Designing a minibinder against a DUF3781 protein

A tyrosine in a loop, offering both an aromatic ring and a hydroxyl group, was the most distinctive residue of this site. The target was a DUF3781 domain-containing protein from Companilactobacillus, possibly just one domain of it, and the binder was a helical miniprotein of 87 residues. Every structure and binding outcome here was computed rather than measured.

Target sequence: MIPTREEFLEKVCYTPLVFGRVTKKLVVNMSIADIKNLVNKIIIDPETTIIKEGKNYYLQNKDIELVINSYNFRLITANRK

Starting binder sequence: NEDEIEEELEEIEDVDELYKRVMKILEQMEKLYEKSKDKEKMKFYLEIIDGYYQLLDENDFTKEELLKIARILRKYRREMREIVENQ

The starting design could not be placed on the target with confidence. Each round made one mutation in the parent sequence, meaning the best design up to that point, and was judged against it.

Round 1. The M23P variant, modelled with the target, was seemingly no different as a binder. Proline, in the binder's second helix, lay against target Tyr71, and its backbone hydrogen-bonded to target Asn72. These contacts brought no clear gain, perhaps because proline also strains a helix, and Met23 stayed.

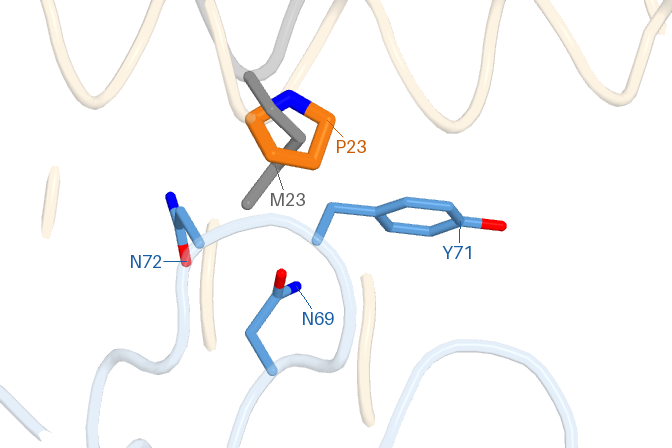
M23P beside target Asn69, Tyr71 and Asn72, with the old side chain in gray, the new one in orange and target residues in blue. Throughout, dashed lines are the polar contacts of just the one model drawn; the description keeps to bonds found in a majority of the models.

Round 2. After Y19Q, predicted affinity for the target fell. Neither tyrosine nor glutamine at this second-helix position gave a reliable pose, so contacts could not explain the drop. Tyr19 was retained.

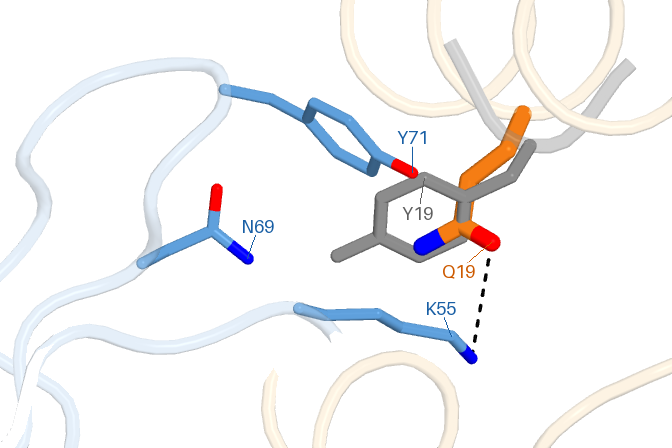
Y19Q with target Lys55, Asn69 and Tyr71.

Round 3. The effect of M23L on computed affinity was beneficial. Where methionine had given no dependable placement, leucine packed against target Tyr71. Leucine is hydrophobic, less flexible than methionine and comfortable in a helix, which plausibly suited the aromatic ring. This variant became the parent sequence.

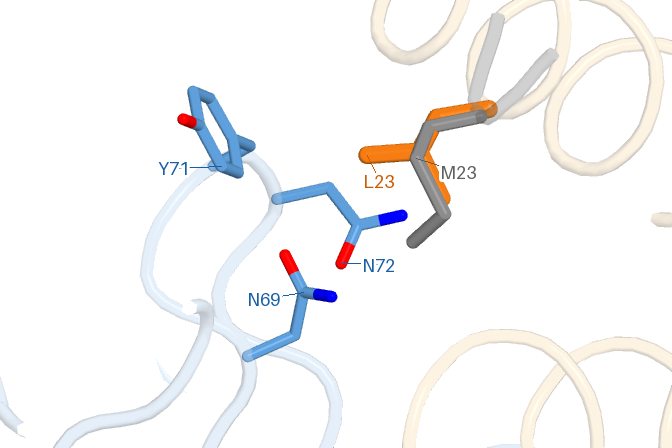
M23L with target Asn69, Tyr71 and Asn72.

Round 4. The verdict on L46E was greatly reduced binding in the prediction. Leu46, in the binder's third helix, had rested on target Pro16 and Leu17, and with glutamate the complex no longer had a trustworthy pose. A carboxylate was probably costly against that nonpolar patch. Leucine stayed.

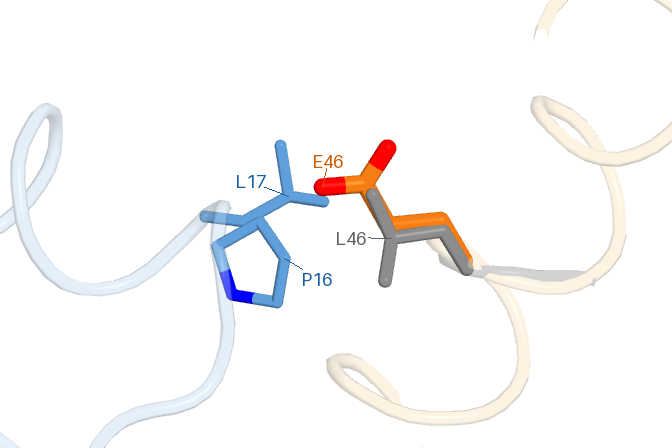
The L46E variant laid onto the earlier design's pose, with target Pro16 and Leu17.

Round 5. Modelled in complex, the Y19D variant appeared to be a much weaker binder. In the parent sequence, Tyr19 packed against target Lys55 and Tyr71 and hydrogen-bonded to target Asn69. Aspartate left the binder without a reliable placement, presumably because it was too short to do either job, and was discarded.

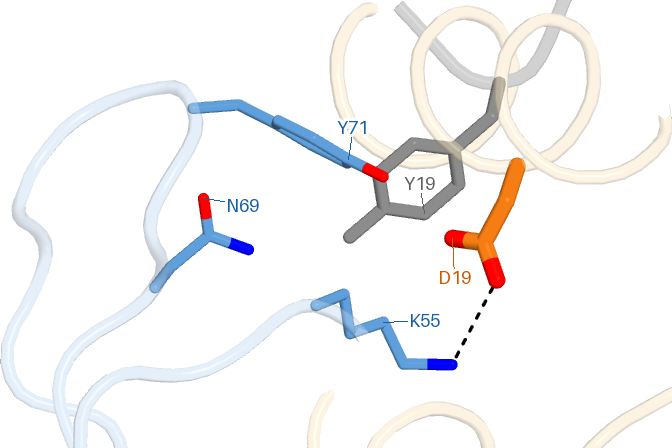
Y19D with target Lys55, Asn69 and Tyr71.

Round 6. With L23I, the expected affinity was reduced. Isoleucine packed against target Asn72 instead of Tyr71. The two isomers differ in where they branch, which suggested that shape mattered here as well as hydrophobicity. Leu23 remained.

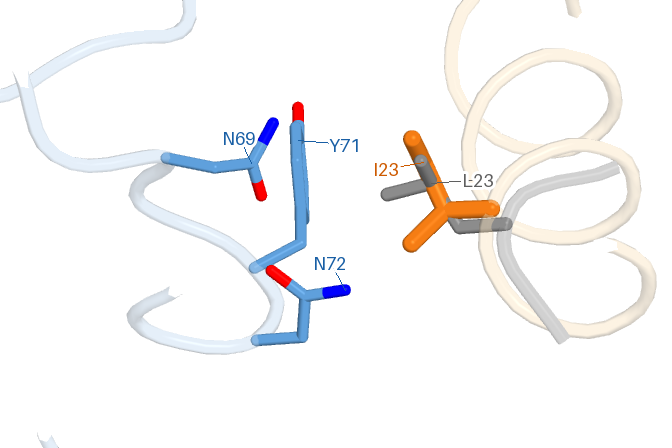
L23I with target Asn69, Tyr71 and Asn72.

Round 7. D57S had a large beneficial effect on predicted affinity. Asp57, in the third helix, had hydrogen-bonded to target Asn56 and packed against target Ile76. Serine kept both contacts and added a backbone hydrogen bond to Asn56, while binder Leu56 and Asn59 lost their backbone bonds to target Lys55. A small, neutral side chain may have let the helix settle against the target's strands without burying a charge. D57S was carried forward.

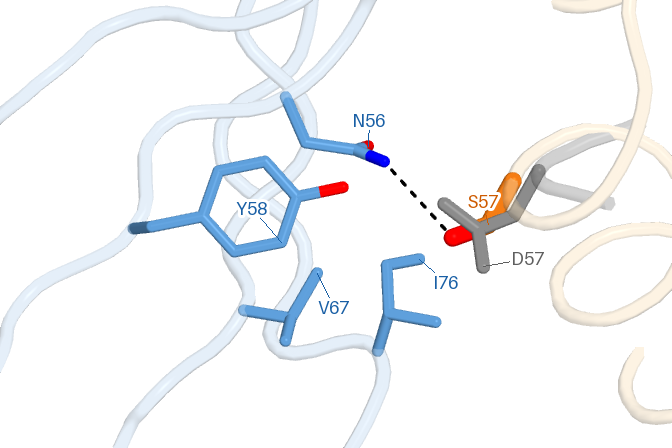
D57S with target Asn56, Tyr58, Val67 and Ile76.

Round 8. For E58K, the computed verdict was improved binding. Neither side chain at this third-helix position made steady contact with the target. Elsewhere, binder Asp16 gained a hydrogen bond to target Tyr71, and binder Ser57 gained one to target Asn69. The benefit was probably indirect, perhaps through easing repulsion within a very acidic binder. Lys58 joined the parent sequence.

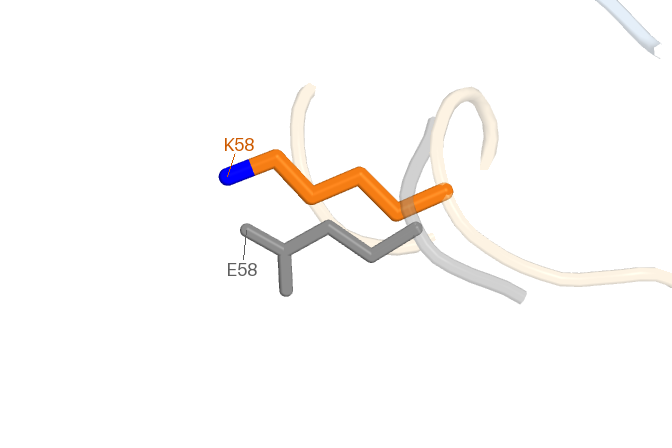
E58K, with no target residue close enough to be drawn.

Round 9. The L46Q variant seemed a weaker binder in the model. Glutamine still touched target Pro16 and Leu17, but its polar amide was likely a poorer partner for them than leucine. Binder Gln54 also traded its hydrogen bond to target Arg21 for one to the backbone of target Ile76. The mutation was dropped.

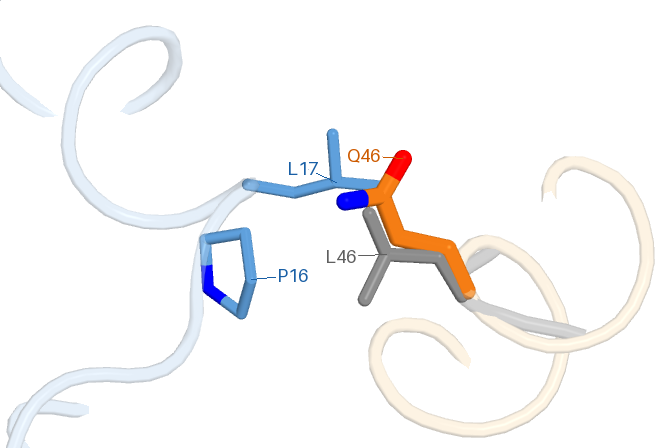
L46Q with target Pro16 and Leu17.

Round 10. After Y53I, predicted affinity fell sharply. Tyr53, in the third helix, had packed against target Thr15, Arg74 and Ile76 and hydrogen-bonded to target Asn72. Isoleucine kept only Thr15, and hydrogen bonds from binder Glu27 to target Asn72 and from binder Gln54 to target Arg21 also disappeared. The position apparently needed the reach of a ring with a polar tip, and tyrosine stayed.

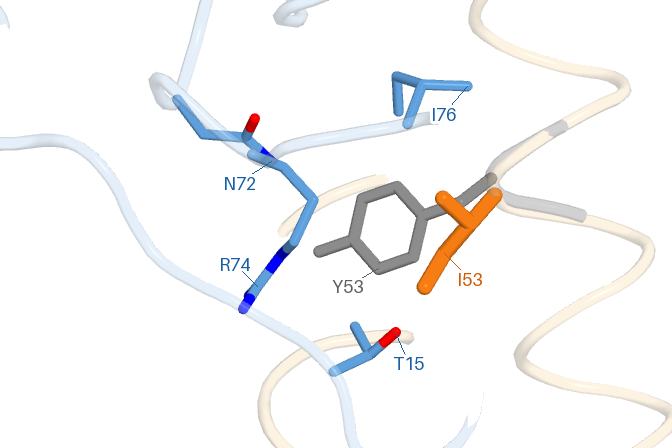
Y53I with target Thr15, Asn72, Arg74 and Ile76.

Round 11. From Y33P, little effect on affinity was expected. Tyr33, in the second helix, had leaned on target Pro16, whereas proline made no lasting contact, so that packing looked dispensable. Binder Gln54 switched partners as in round 9, suggesting that the switch alone had not caused the earlier loss. The parent sequence stood.

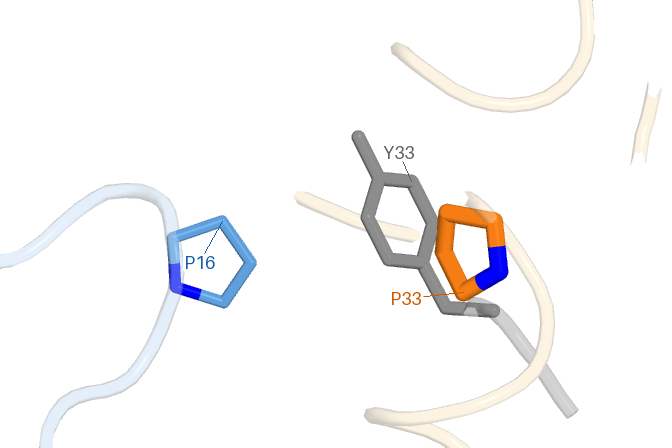
Y33P with target Pro16.

Round 12. The model's verdict on K20Y was essentially unchanged binding. At this second-helix position, lysine and tyrosine both packed against target Tyr71. The hydrocarbon part of lysine evidently served about as well as a ring, and Lys20 was kept.

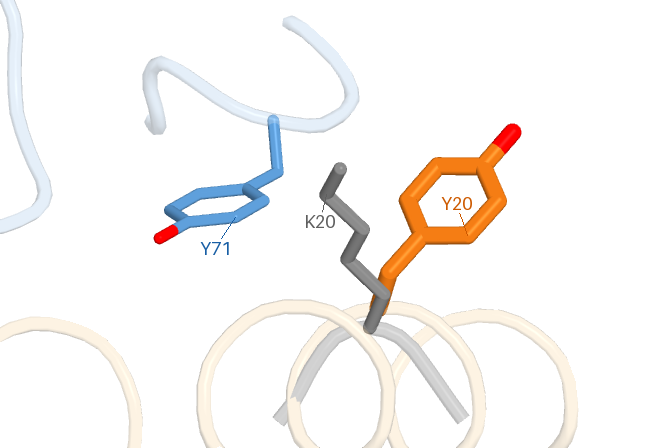
K20Y with target Tyr71.

Round 13. The Y19F variant was modelled as a weaker binder. Phenylalanine preserved the packing against target Lys55 and Tyr71 but had no hydroxyl for target Asn69, and binder Ser57 lost its bond to Asn69 too. Since only the hydroxyl had been removed, that group seemed to support a small polar network. Tyr19 stayed.

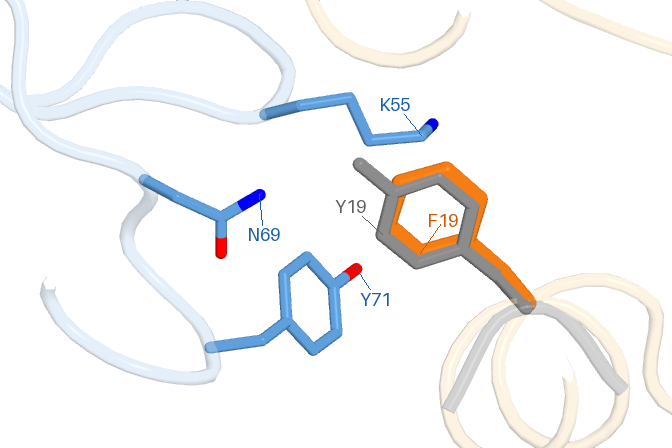
Y19F with target Lys55, Asn69 and Tyr71.

Round 14. With L56E, computed affinity was greatly reduced. Leu56, in the third helix, had only grazed target Lys55, while glutamate packed against it and hydrogen-bonded to target Asn69. However, binder Ser57 lost its backbone bond to target Asn56, its bond to Asn69 and its packing on target Ile76. The new contacts seem to have displaced more valuable ones, and leucine was retained.

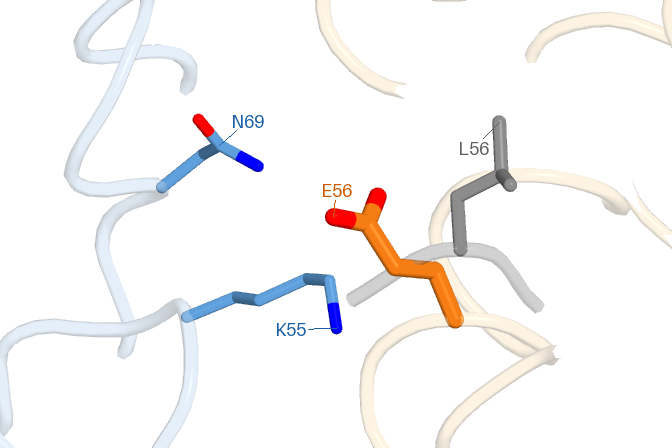
L56E with target Lys55 and Asn69.

Round 15. The predicted effect of L23Q was strongly detrimental. Glutamine still touched target Tyr71 and added a hydrogen bond to target Asn69, and binder Glu27 gained packing on target Asn72. But binder Asp16 lost its hydrogen bond to Tyr71, binder Tyr19 lost its packing on that ring, and binder Tyr33 left target Pro16. The polar side chain may have shifted the whole second helix, and it was not adopted.

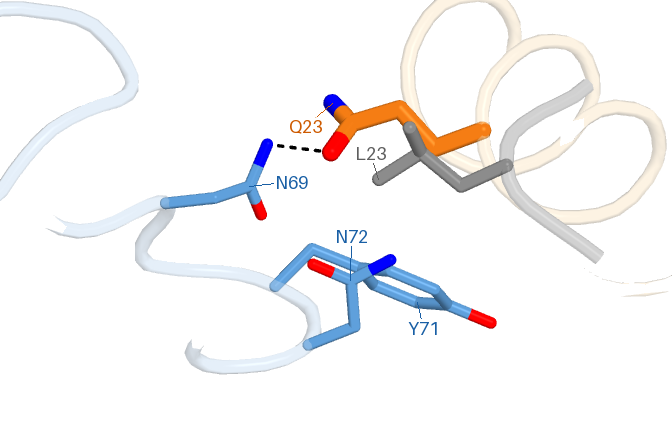
L23Q with target Asn69, Tyr71 and Asn72.

Round 16. For L46R, the verdict of the prediction was roughly unchanged binding. Arginine packed against target Pro16 and Leu17 as leucine had, and binder Gln54 again moved from target Arg21 to the backbone of target Ile76. Arginine's long hydrocarbon stem could perhaps cover the patch while holding its charge clear, which the shorter glutamate and glutamine would find harder. With no gain, Leu46 stayed.

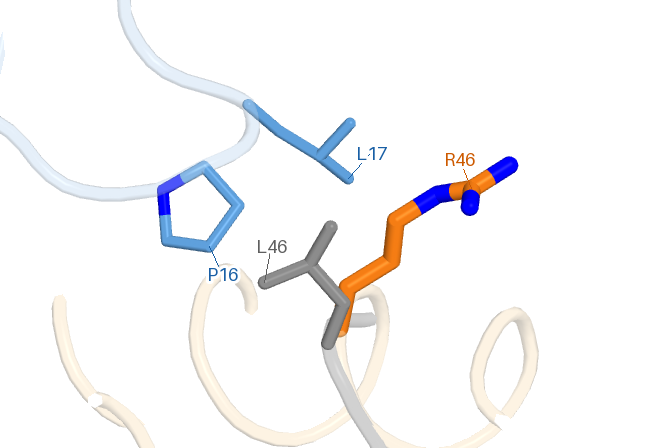
L46R with target Pro16 and Leu17.

Round 17. In the modelled complex, the L23V variant looked like a weaker binder. Valine lost target Tyr71 and only brushed target Asn69 and Asn72. Binder Asp16 formed a salt bridge to target Lys55, but binder Asp60 lost its own, binder Ser57 lost target Asn69, and binder Tyr33 lost target Pro16. Like isoleucine, valine branches next to the backbone and apparently could not reach the ring. Leucine was kept.

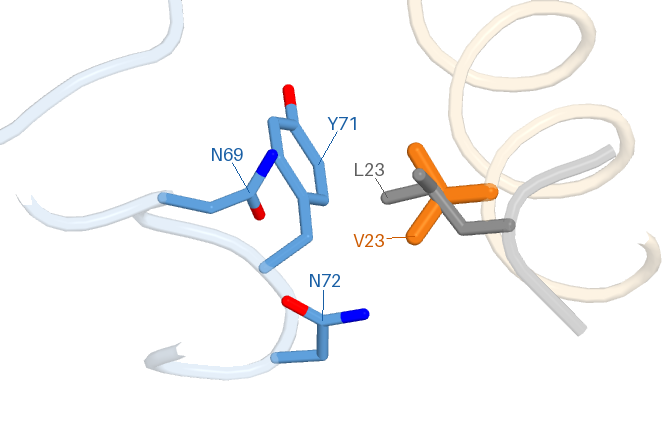
L23V with target Asn69, Tyr71 and Asn72.

Round 18. After D60A, predicted affinity was about the same. Asp60, in a binder loop, had formed a salt bridge with target Lys55, and alanine made no steady contact. The ion pair probably contributed little, as is common for those near solvent. The parent sequence stayed as it was.

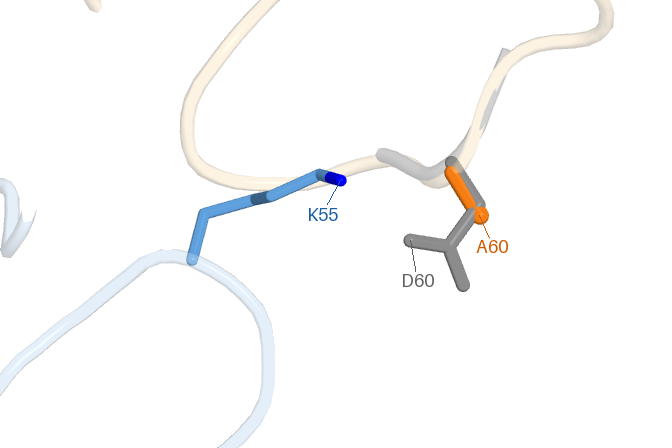
D60A with target Lys55.

The best design was the one from round 8, carrying M23L+D57S+E58K. It had a confidently modelled interface and was predicted to bind far better than the start.

Final binder sequence: NEDEIEEELEEIEDVDELYKRVLKILEQMEKLYEKSKDKEKMKFYLEIIDGYYQLLSKNDFTKEELLKIARILRKYRREMREIVENQ

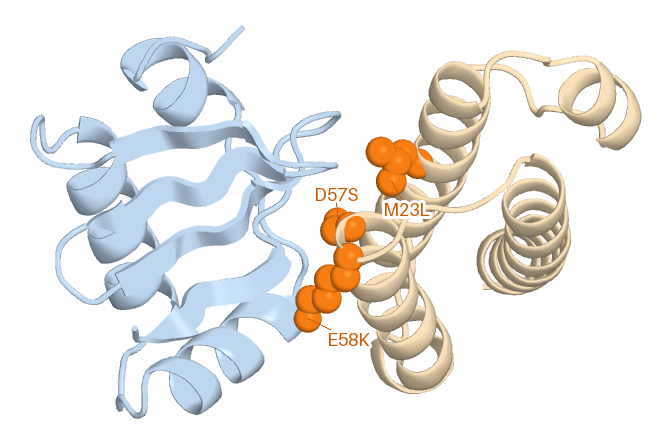
The whole final complex, with the target in pale blue, the binder in pale orange and side chains that differ from the start as orange spheres.

The predictions favored a binder that held this target with two helices. On the second helix, they favored leucine at position 23 against target Tyr71, and tyrosine at 19, with its ring on target Lys55 and Tyr71 and its hydroxyl at target Asn69. On the third, they favored tyrosine at 53 across target Thr15, Asn72, Arg74 and Ile76, a small neutral serine at 57 by target Asn56, and leucine or arginine at 46 over target Pro16 and Leu17. Lysine was preferred to glutamate at 58, despite making no steady contact. Binder Glu30 and Asp50 formed salt bridges with target Arg74 and Arg21, though neither was tested, while positions 20, 33 and 60 tolerated the changes tried.

The predictions disfavored acidic side chains at binder positions 19, 46, 56 and 57, glutamine at 19, 23 and 46, isoleucine or valine at 23, and phenylalanine at 19 or isoleucine at 53 in place of tyrosine. They also counted against adding a hydrogen bond when it cost the existing contacts around target Tyr71 or binder Ser57.